# A minibinder for bacterial O-acetyl-ADP-ribose deacetylase

Our target was a bacterial O-acetyl-ADP-ribose deacetylase.

Target sequence: MRCKVKNAIVELCRGDITLQDVDALVNAANRRLAGGGGVDGAIHRRGGPAIMRETAEKYPDGCPTGSAVITSAGSLSARHVIHAVGPVWSGGDRGEPDLLAGAYRRCLELAVENQCESIAFPALSAGAYRYPMDQAARIAVAAVISFLEAHGRPNLVRFVLFDDGAYGAFSAALEAYGVA

Starting binder: MNKEELKKDADRLEAFVLLFLIKYSYGFDTEKVKKQVRKLVDNATNKYGEEFEEVFKERFKNKGKSPKEVIEIIYK

A model of the two together, with the target as the first chain:
Amino acid sequence: MRCKVKNAIVELCRGDITLQDVDALVNAANRRLAGGGGVDGAIHRRGGPAIMRETAEKYPDGCPTGSAVITSAGSLSARHVIHAVGPVWSGGDRGEPDLLAGAYRRCLELAVENQCESIAFPALSAGAYRYPMDQAARIAVAAVISFLEAHGRPNLVRFVLFDDGAYGAFSAALEAYGVA
Amino acid sequence: MNKEELKKDADRLEAFVLLFLIKYSYGFDTEKVKKQVRKLVDNATNKYGEEFEEVFKERFKNKGKSPKEVIEIIYK
């Protein structure tokens, strides 16, 4: 599925985020940048140990929830990995919507600052962090739309979604905003 | 059938209110999205009357701002 926002393209695809040929690849990281399962594990496994050495050296105090930090991409096809920290879902009344939107926004800012014309996102906070998928998708799409309407860049934003449930939720979010 | 239509209109309104709140919090231009939200609220009020207010309150119950606060920002 492909949509246009200003002069940029927003895409949805099913697949493995570690295989995307984009300038910036977003990792679903934890606050300590310590690695883990899911997307985080796959990125470090496929990208190799240089990424973790770089986070340990550059960001010894980690990354706050709602934010992101950037590294090189090791053996991944991207030029950079952007390690984004989404909130753990606690019912929705602890600022989770703002924190999730902030994580997406920070990734887009870092991409522009580092001359990345393309970026690929997983569904932040929706896996082990338990953010309800429909709500997470709506926030992700809104954050991307708002940023692209304000800045016109990056030229390509891809959501790489592991299963049909996530794909359906992100598709519905794009349709609700009238961009699909 | 009316309930399905109400749900669809409420989902769309919720999406645009969320887009507004994100733009507002980051200092982006909100005039276009503000007009869209006003239009959606007006259309829903005309279609469903005061029943819509209860649906709107439920949709925004745990979003950090009350429905009244959101309306005040959008219409000020």

Every structure here, and every effect on binding, came from computation rather than experiment.

## The first helix at target Tyr177 and Arg138

With the binder edit Phe16→Met in place, the target was predicted to be engaged about as well as by the starting design, our initial reference. Position 16 lay in the binder's first helix, where phenylalanine rested against target Tyr177. Methionine did the same, so an aromatic ring seemed unnecessary for that contact. We kept Phe16.

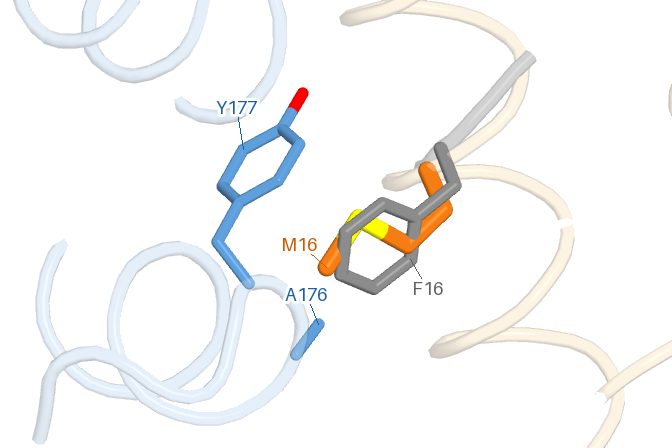
Phe16→Met beside target Ala176 and Tyr177, with the old side chain in gray, the new one in orange and target residues in blue. Each close-up shows one of several predicted models, with close polar atoms joined by dashes; some don't hold up in repeat predictions, and the text doesn't count them.

Next came Phe16→His, and its predicted consequence for complex formation was a gain. Histidine also leaned on target Tyr177, so the contacts alone did not explain the difference. Perhaps a smaller, more polar ring suited the spot better than either greasy side chain. This variant became the reference.

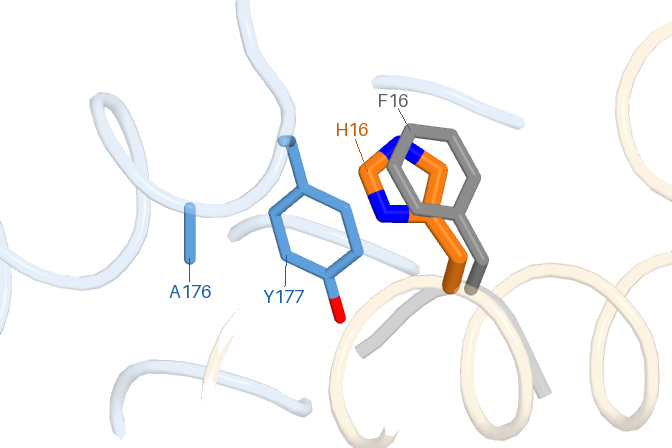
Phe16→His near target Ala176 and Tyr177.

Under the Glu14→Tyr variant, interaction with the target was expected to be disfavoured. Binder Glu14 had formed a salt bridge with target Arg138, whereas tyrosine merely lay against it. A potentially repulsive approach between binder Arg59 and that arginine also disappeared, but apparently this did not make up for the lost charge pair. Glu14 stayed.

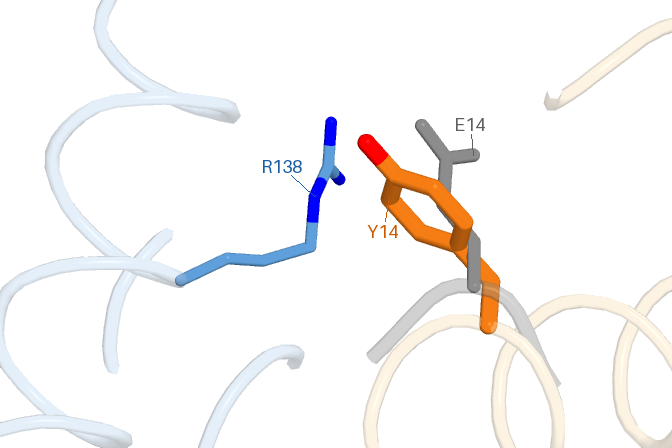
Glu14→Tyr next to target Arg138.

With Leu18→Met, the modelled binder engaged the target less well than the reference. Leucine, one turn further along the helix, had touched both Arg138 and Ile139 of the target; methionine reached only Ile139. Both are hydrophobic, so leucine's branched shape probably mattered. We retained it.

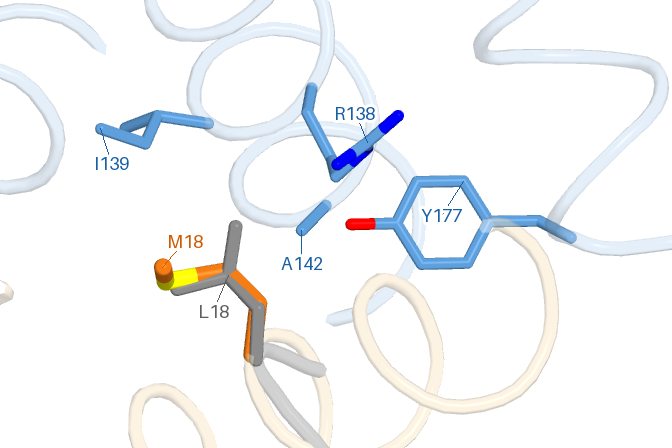
Leu18→Met among target Arg138, Ile139, Ala142 and Tyr177.

For Ala15→Leu, the computed consequence was no real difference. Alanine had nestled against target Ala176 and Tyr177, with a backbone hydrogen bond to the latter. Leucine kept the packing and extended it to target Arg138, which binder Glu14 now also pressed against, but the hydrogen bond was absent. Gains and losses may have cancelled, and the reference kept Ala15.

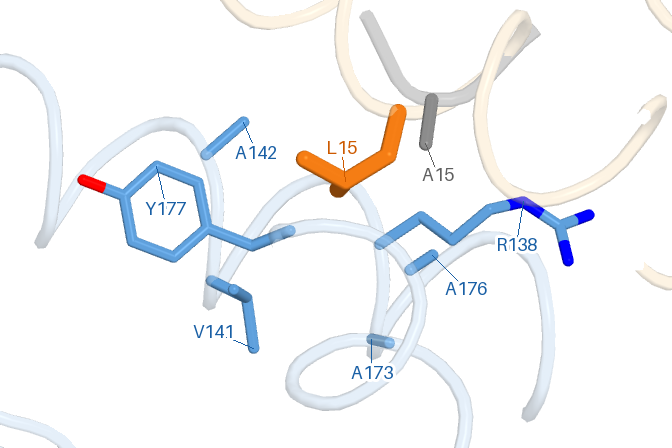
Ala15→Leu with target residues including Arg138, Ala176 and Tyr177.

Under Leu18→Ala, the predicted interaction was strongly disfavoured. Where leucine had covered target Arg138 and Ile139, we could describe no new contacts, because the complex could no longer be modelled with confidence. A lone methyl group presumably left too much of that patch unfilled. Leu18 remained.

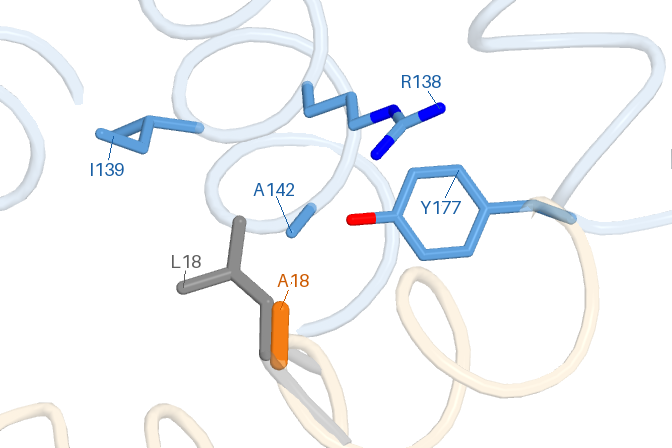
Leu18→Ala and target Arg138, Ile139, Ala142 and Tyr177.

With Arg12→His in place, predicted engagement fell below that of the reference. Binder Arg12 had only grazed target Ala176, while histidine packed against it and hydrogen-bonded to its backbone. Notice that the closer contact brought no reward, and nothing in the contacts told us why. We stayed with arginine.

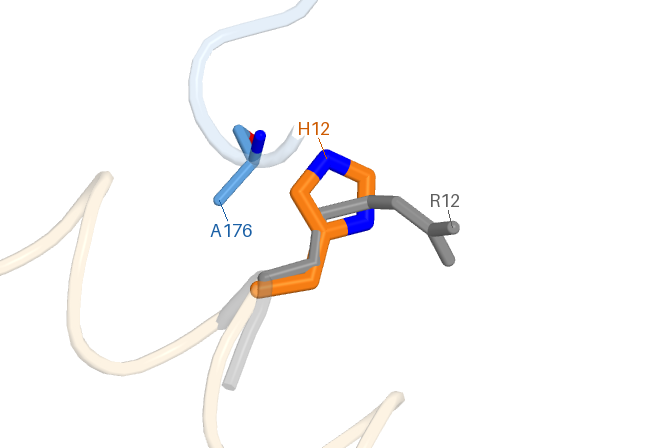
Arg12→His beside target Ala176.

## The loop and helix end near target Arg105 and Ser146

We then had two edits together, Phe28→Glu and Ser66→Thr, and the modelled consequence was a gain. In the loop after the binder's first helix, Phe28 had lain against target Ser146 and Ala150. Glutamate kept the Ala150 contact, hydrogen-bonded to Ser146 and formed a salt bridge with target Arg105, a natural partner for an acid.

Binder position 66, in another loop, made no lasting target contact as serine or threonine. Glutamate was therefore the likelier cause, though this variant could not separate the two. Both edits entered the reference.

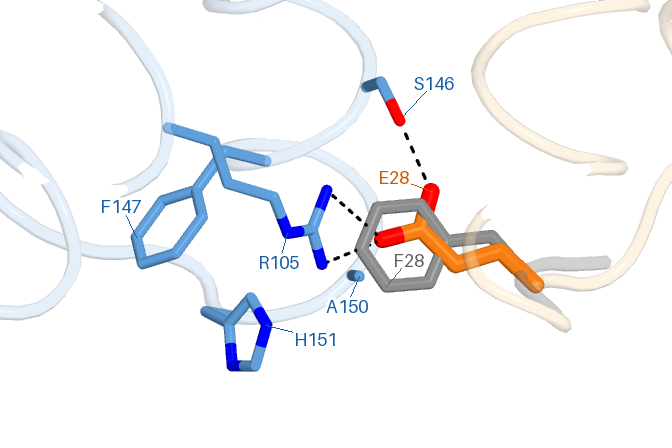
Phe28→Glu among target Arg105, Ser146, Phe147, Ala150 and His151.

Under the variant combining Lys23→Arg and Tyr26→Glu, interaction was predicted to be disfavoured. Binder Lys23 had touched target Ser146 and paired with target Glu149; arginine gave up that salt bridge and hydrogen-bonded to Ser146. At binder position 26, glutamate preserved tyrosine's packing on target Arg105 and added a salt bridge.

Meanwhile, binder Leu18 and Ile22 both lost touch with target Ala142, and binder Glu28 lost its hydrogen bond to Ser146. The new polar contacts may have come at the expense of the helix's seating. We could blame neither edit alone, and kept neither.

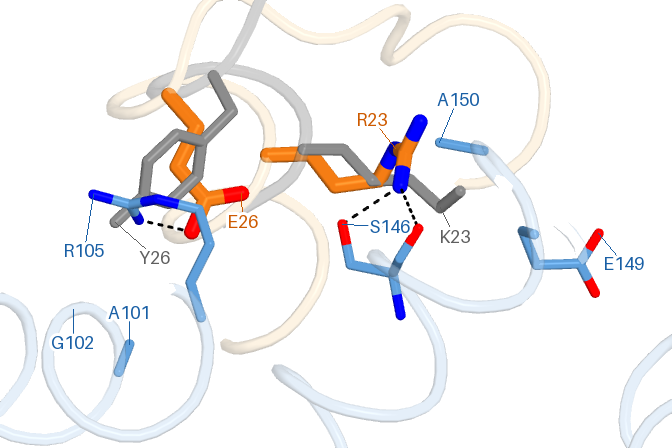
Lys23→Arg and Tyr26→Glu with target residues including Arg105, Ser146 and Glu149.

## The binder's fourth helix

With Tyr75→Leu in place, the target was predicted to be engaged better than by the reference. Neither residue, near the binder's C-terminus, made steady contact with the target. Leucine favours helices and might have helped the binder's own fold, but the interface offered no explanation. We carried Leu75 forward.

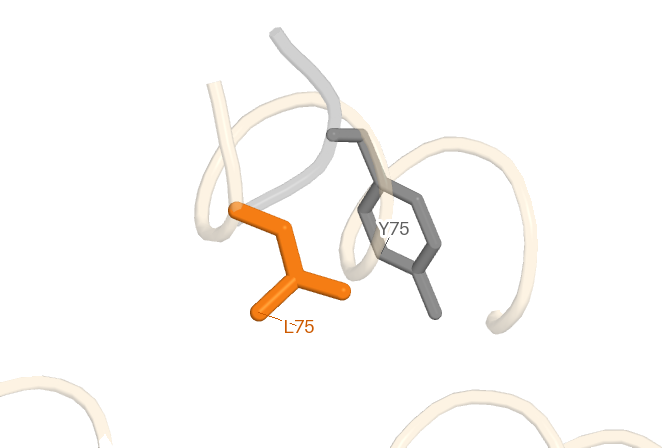
Tyr75→Leu, with no target residue near enough to be drawn.

## Along the face from target Ala142 to Ala150

For Ile22→Glu together with Glu28→Leu, the computed consequence was a large loss. Binder Ile22 had sat against target Ala101 and Ala142; glutamate lay on Ala142 and Ala143, putting a charge on a nonpolar surface. Leu28 touched target Glu149 and Ala150, but lacked glutamate's bonds to Arg105 and Ser146.

The neighbours shifted too. Binder Tyr26 left target Arg105 for Ser146, Phe147 and Ala150, while binder Leu19 and Lys23 came away from Ser146. Either edit could have driven this rearrangement, and both were dropped.

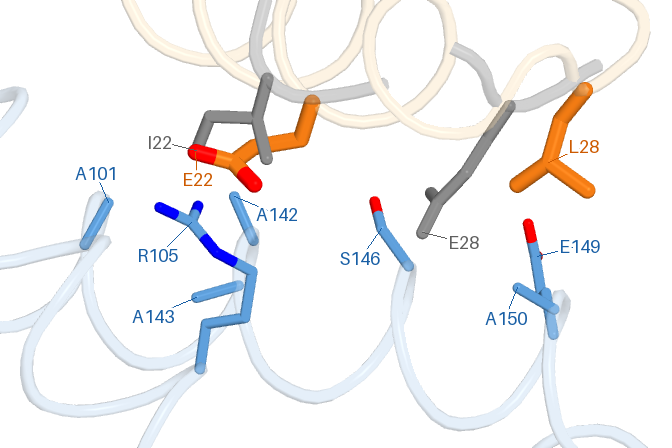
Ile22→Glu and Glu28→Leu with target residues including Ala101, Arg105, Ala142 and Ala150.

Under Glu28→Phe alone, the expected interaction was disfavoured. The restored ring packed on target Ser146, Ala150 and His151, but the salt bridge to Arg105 and the hydrogen bond to Ser146 were gone. A new salt bridge from binder Lys32 to target Glu149 did not compensate. Because binder Thr66 was still present, this variant isolated position 28 and supported glutamate's own contribution. Glu28 stayed.

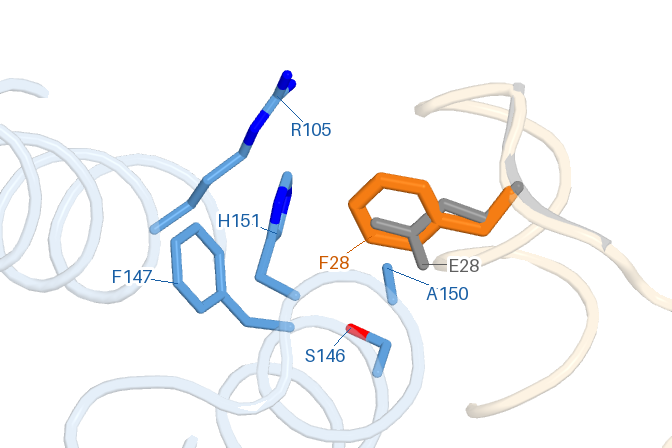
Glu28→Phe among target Arg105, Ser146, Phe147, Ala150 and His151.

## The middle of the first helix and its neighbours

With Leu18→Glu, the target was predicted to be engaged far worse than by the reference. Leucine had been packing on target Arg138, Ile139 and Ala142, whereas glutamate only brushed Ile139 and Tyr177. You might have expected an acid to pair with Arg138, but no such bridge formed. As with methionine and alanine, the simplest reading was that this patch preferred leucine's nonpolar bulk and shape, so we kept it.

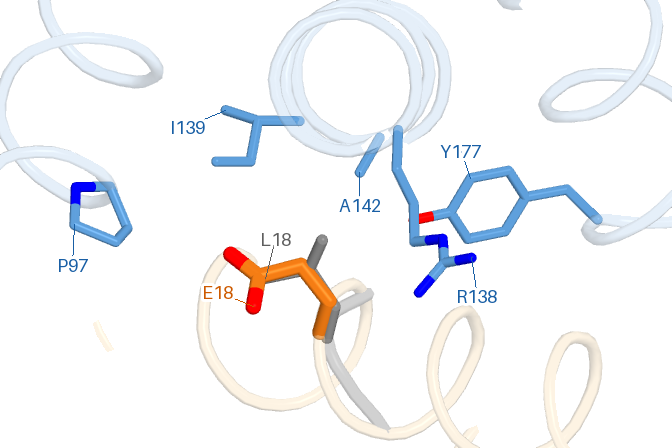
Leu18→Glu with target residues including Arg138, Ile139, Ala142 and Tyr177.

Ala15→Lys came paired with His16→Phe, and the predicted consequence was a large loss. Binder Ala15 had fitted against target Arg138, Ala176 and Tyr177, with His16 also on Tyr177. The variant yielded no trustworthy arrangement of the two proteins. Phe16 had been compatible with a complex at the start, so suspicion fell on a positive lysine beside Arg138, although that edit was never tested alone. Neither was adopted.

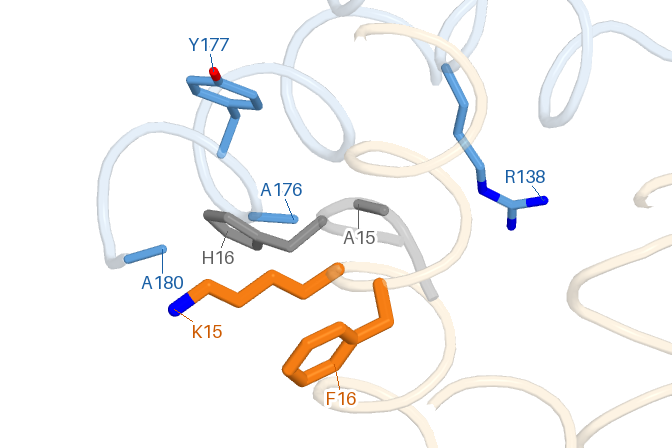
Ala15→Lys and His16→Phe near target Arg138, Ala176, Tyr177 and Ala180.

Under Ala15→Val with Tyr26→Leu, the modelled interaction was heavily disfavoured. Valine still touched target Arg138, Ala176 and Tyr177, but without alanine's backbone hydrogen bond. Leu26 rested on target Arg105 as tyrosine had, and binder Leu18 lost contact with target Ala142.

Size alone seemed a poor explanation, since leucine had been tolerated at position 15. Valine's branching close to the helix backbone, or the missing ring at 26, might have been responsible. The reference stood.

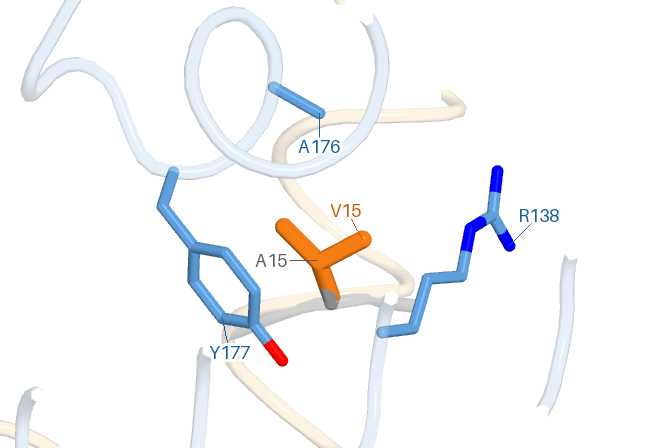
Ala15→Val beside target Arg138, Ala176 and Tyr177.

## What this target wants from a binder

The best design carried Phe16→His, Phe28→Glu, Ser66→Thr and Tyr75→Leu. It was predicted to bind far better than the starting design, with a confidently modelled interface.

Final binder: MNKEELKKDADRLEAHVLLFLIKYSYGEDTEKVKKQVRKLVDNATNKYGEEFEEVFKERFKNKGKTPKEVIEIILK

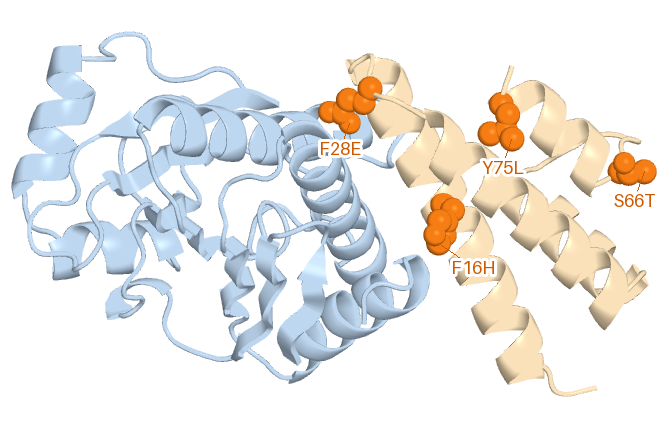
The whole final complex, with the target in pale blue, the binder in pale orange and the side chains that differ from the start as orange spheres.

The predictions favoured a helix laying nonpolar side chains across target Ile139, Ala142 and Tyr177. Binder Leu18 was preferred to every replacement tried, and beside it sat Leu19 and Ile22, neither tested alone. Alanine or leucine served at binder position 15, while histidine did best at 16, against target Tyr177.

Around that core, the predictions favoured acids facing the target's arginines: binder Glu14 at Arg138, joined by Asp11 in the final model, and binder Glu28 at Arg105. Binder Lys23 paired with target Glu149 and binder Tyr26 covered Arg105, though the evidence for keeping them came only from combined edits. Away from the interface, leucine was preferred at binder position 75.

The models argued against shrinking or charging position 18, against trading the acids at 14 and 28 for aromatic rings, and against histidine at 12. More tentatively, they warned against charges at 15 or 22, and against new polar contacts that cost the helix its packing on target Ala142.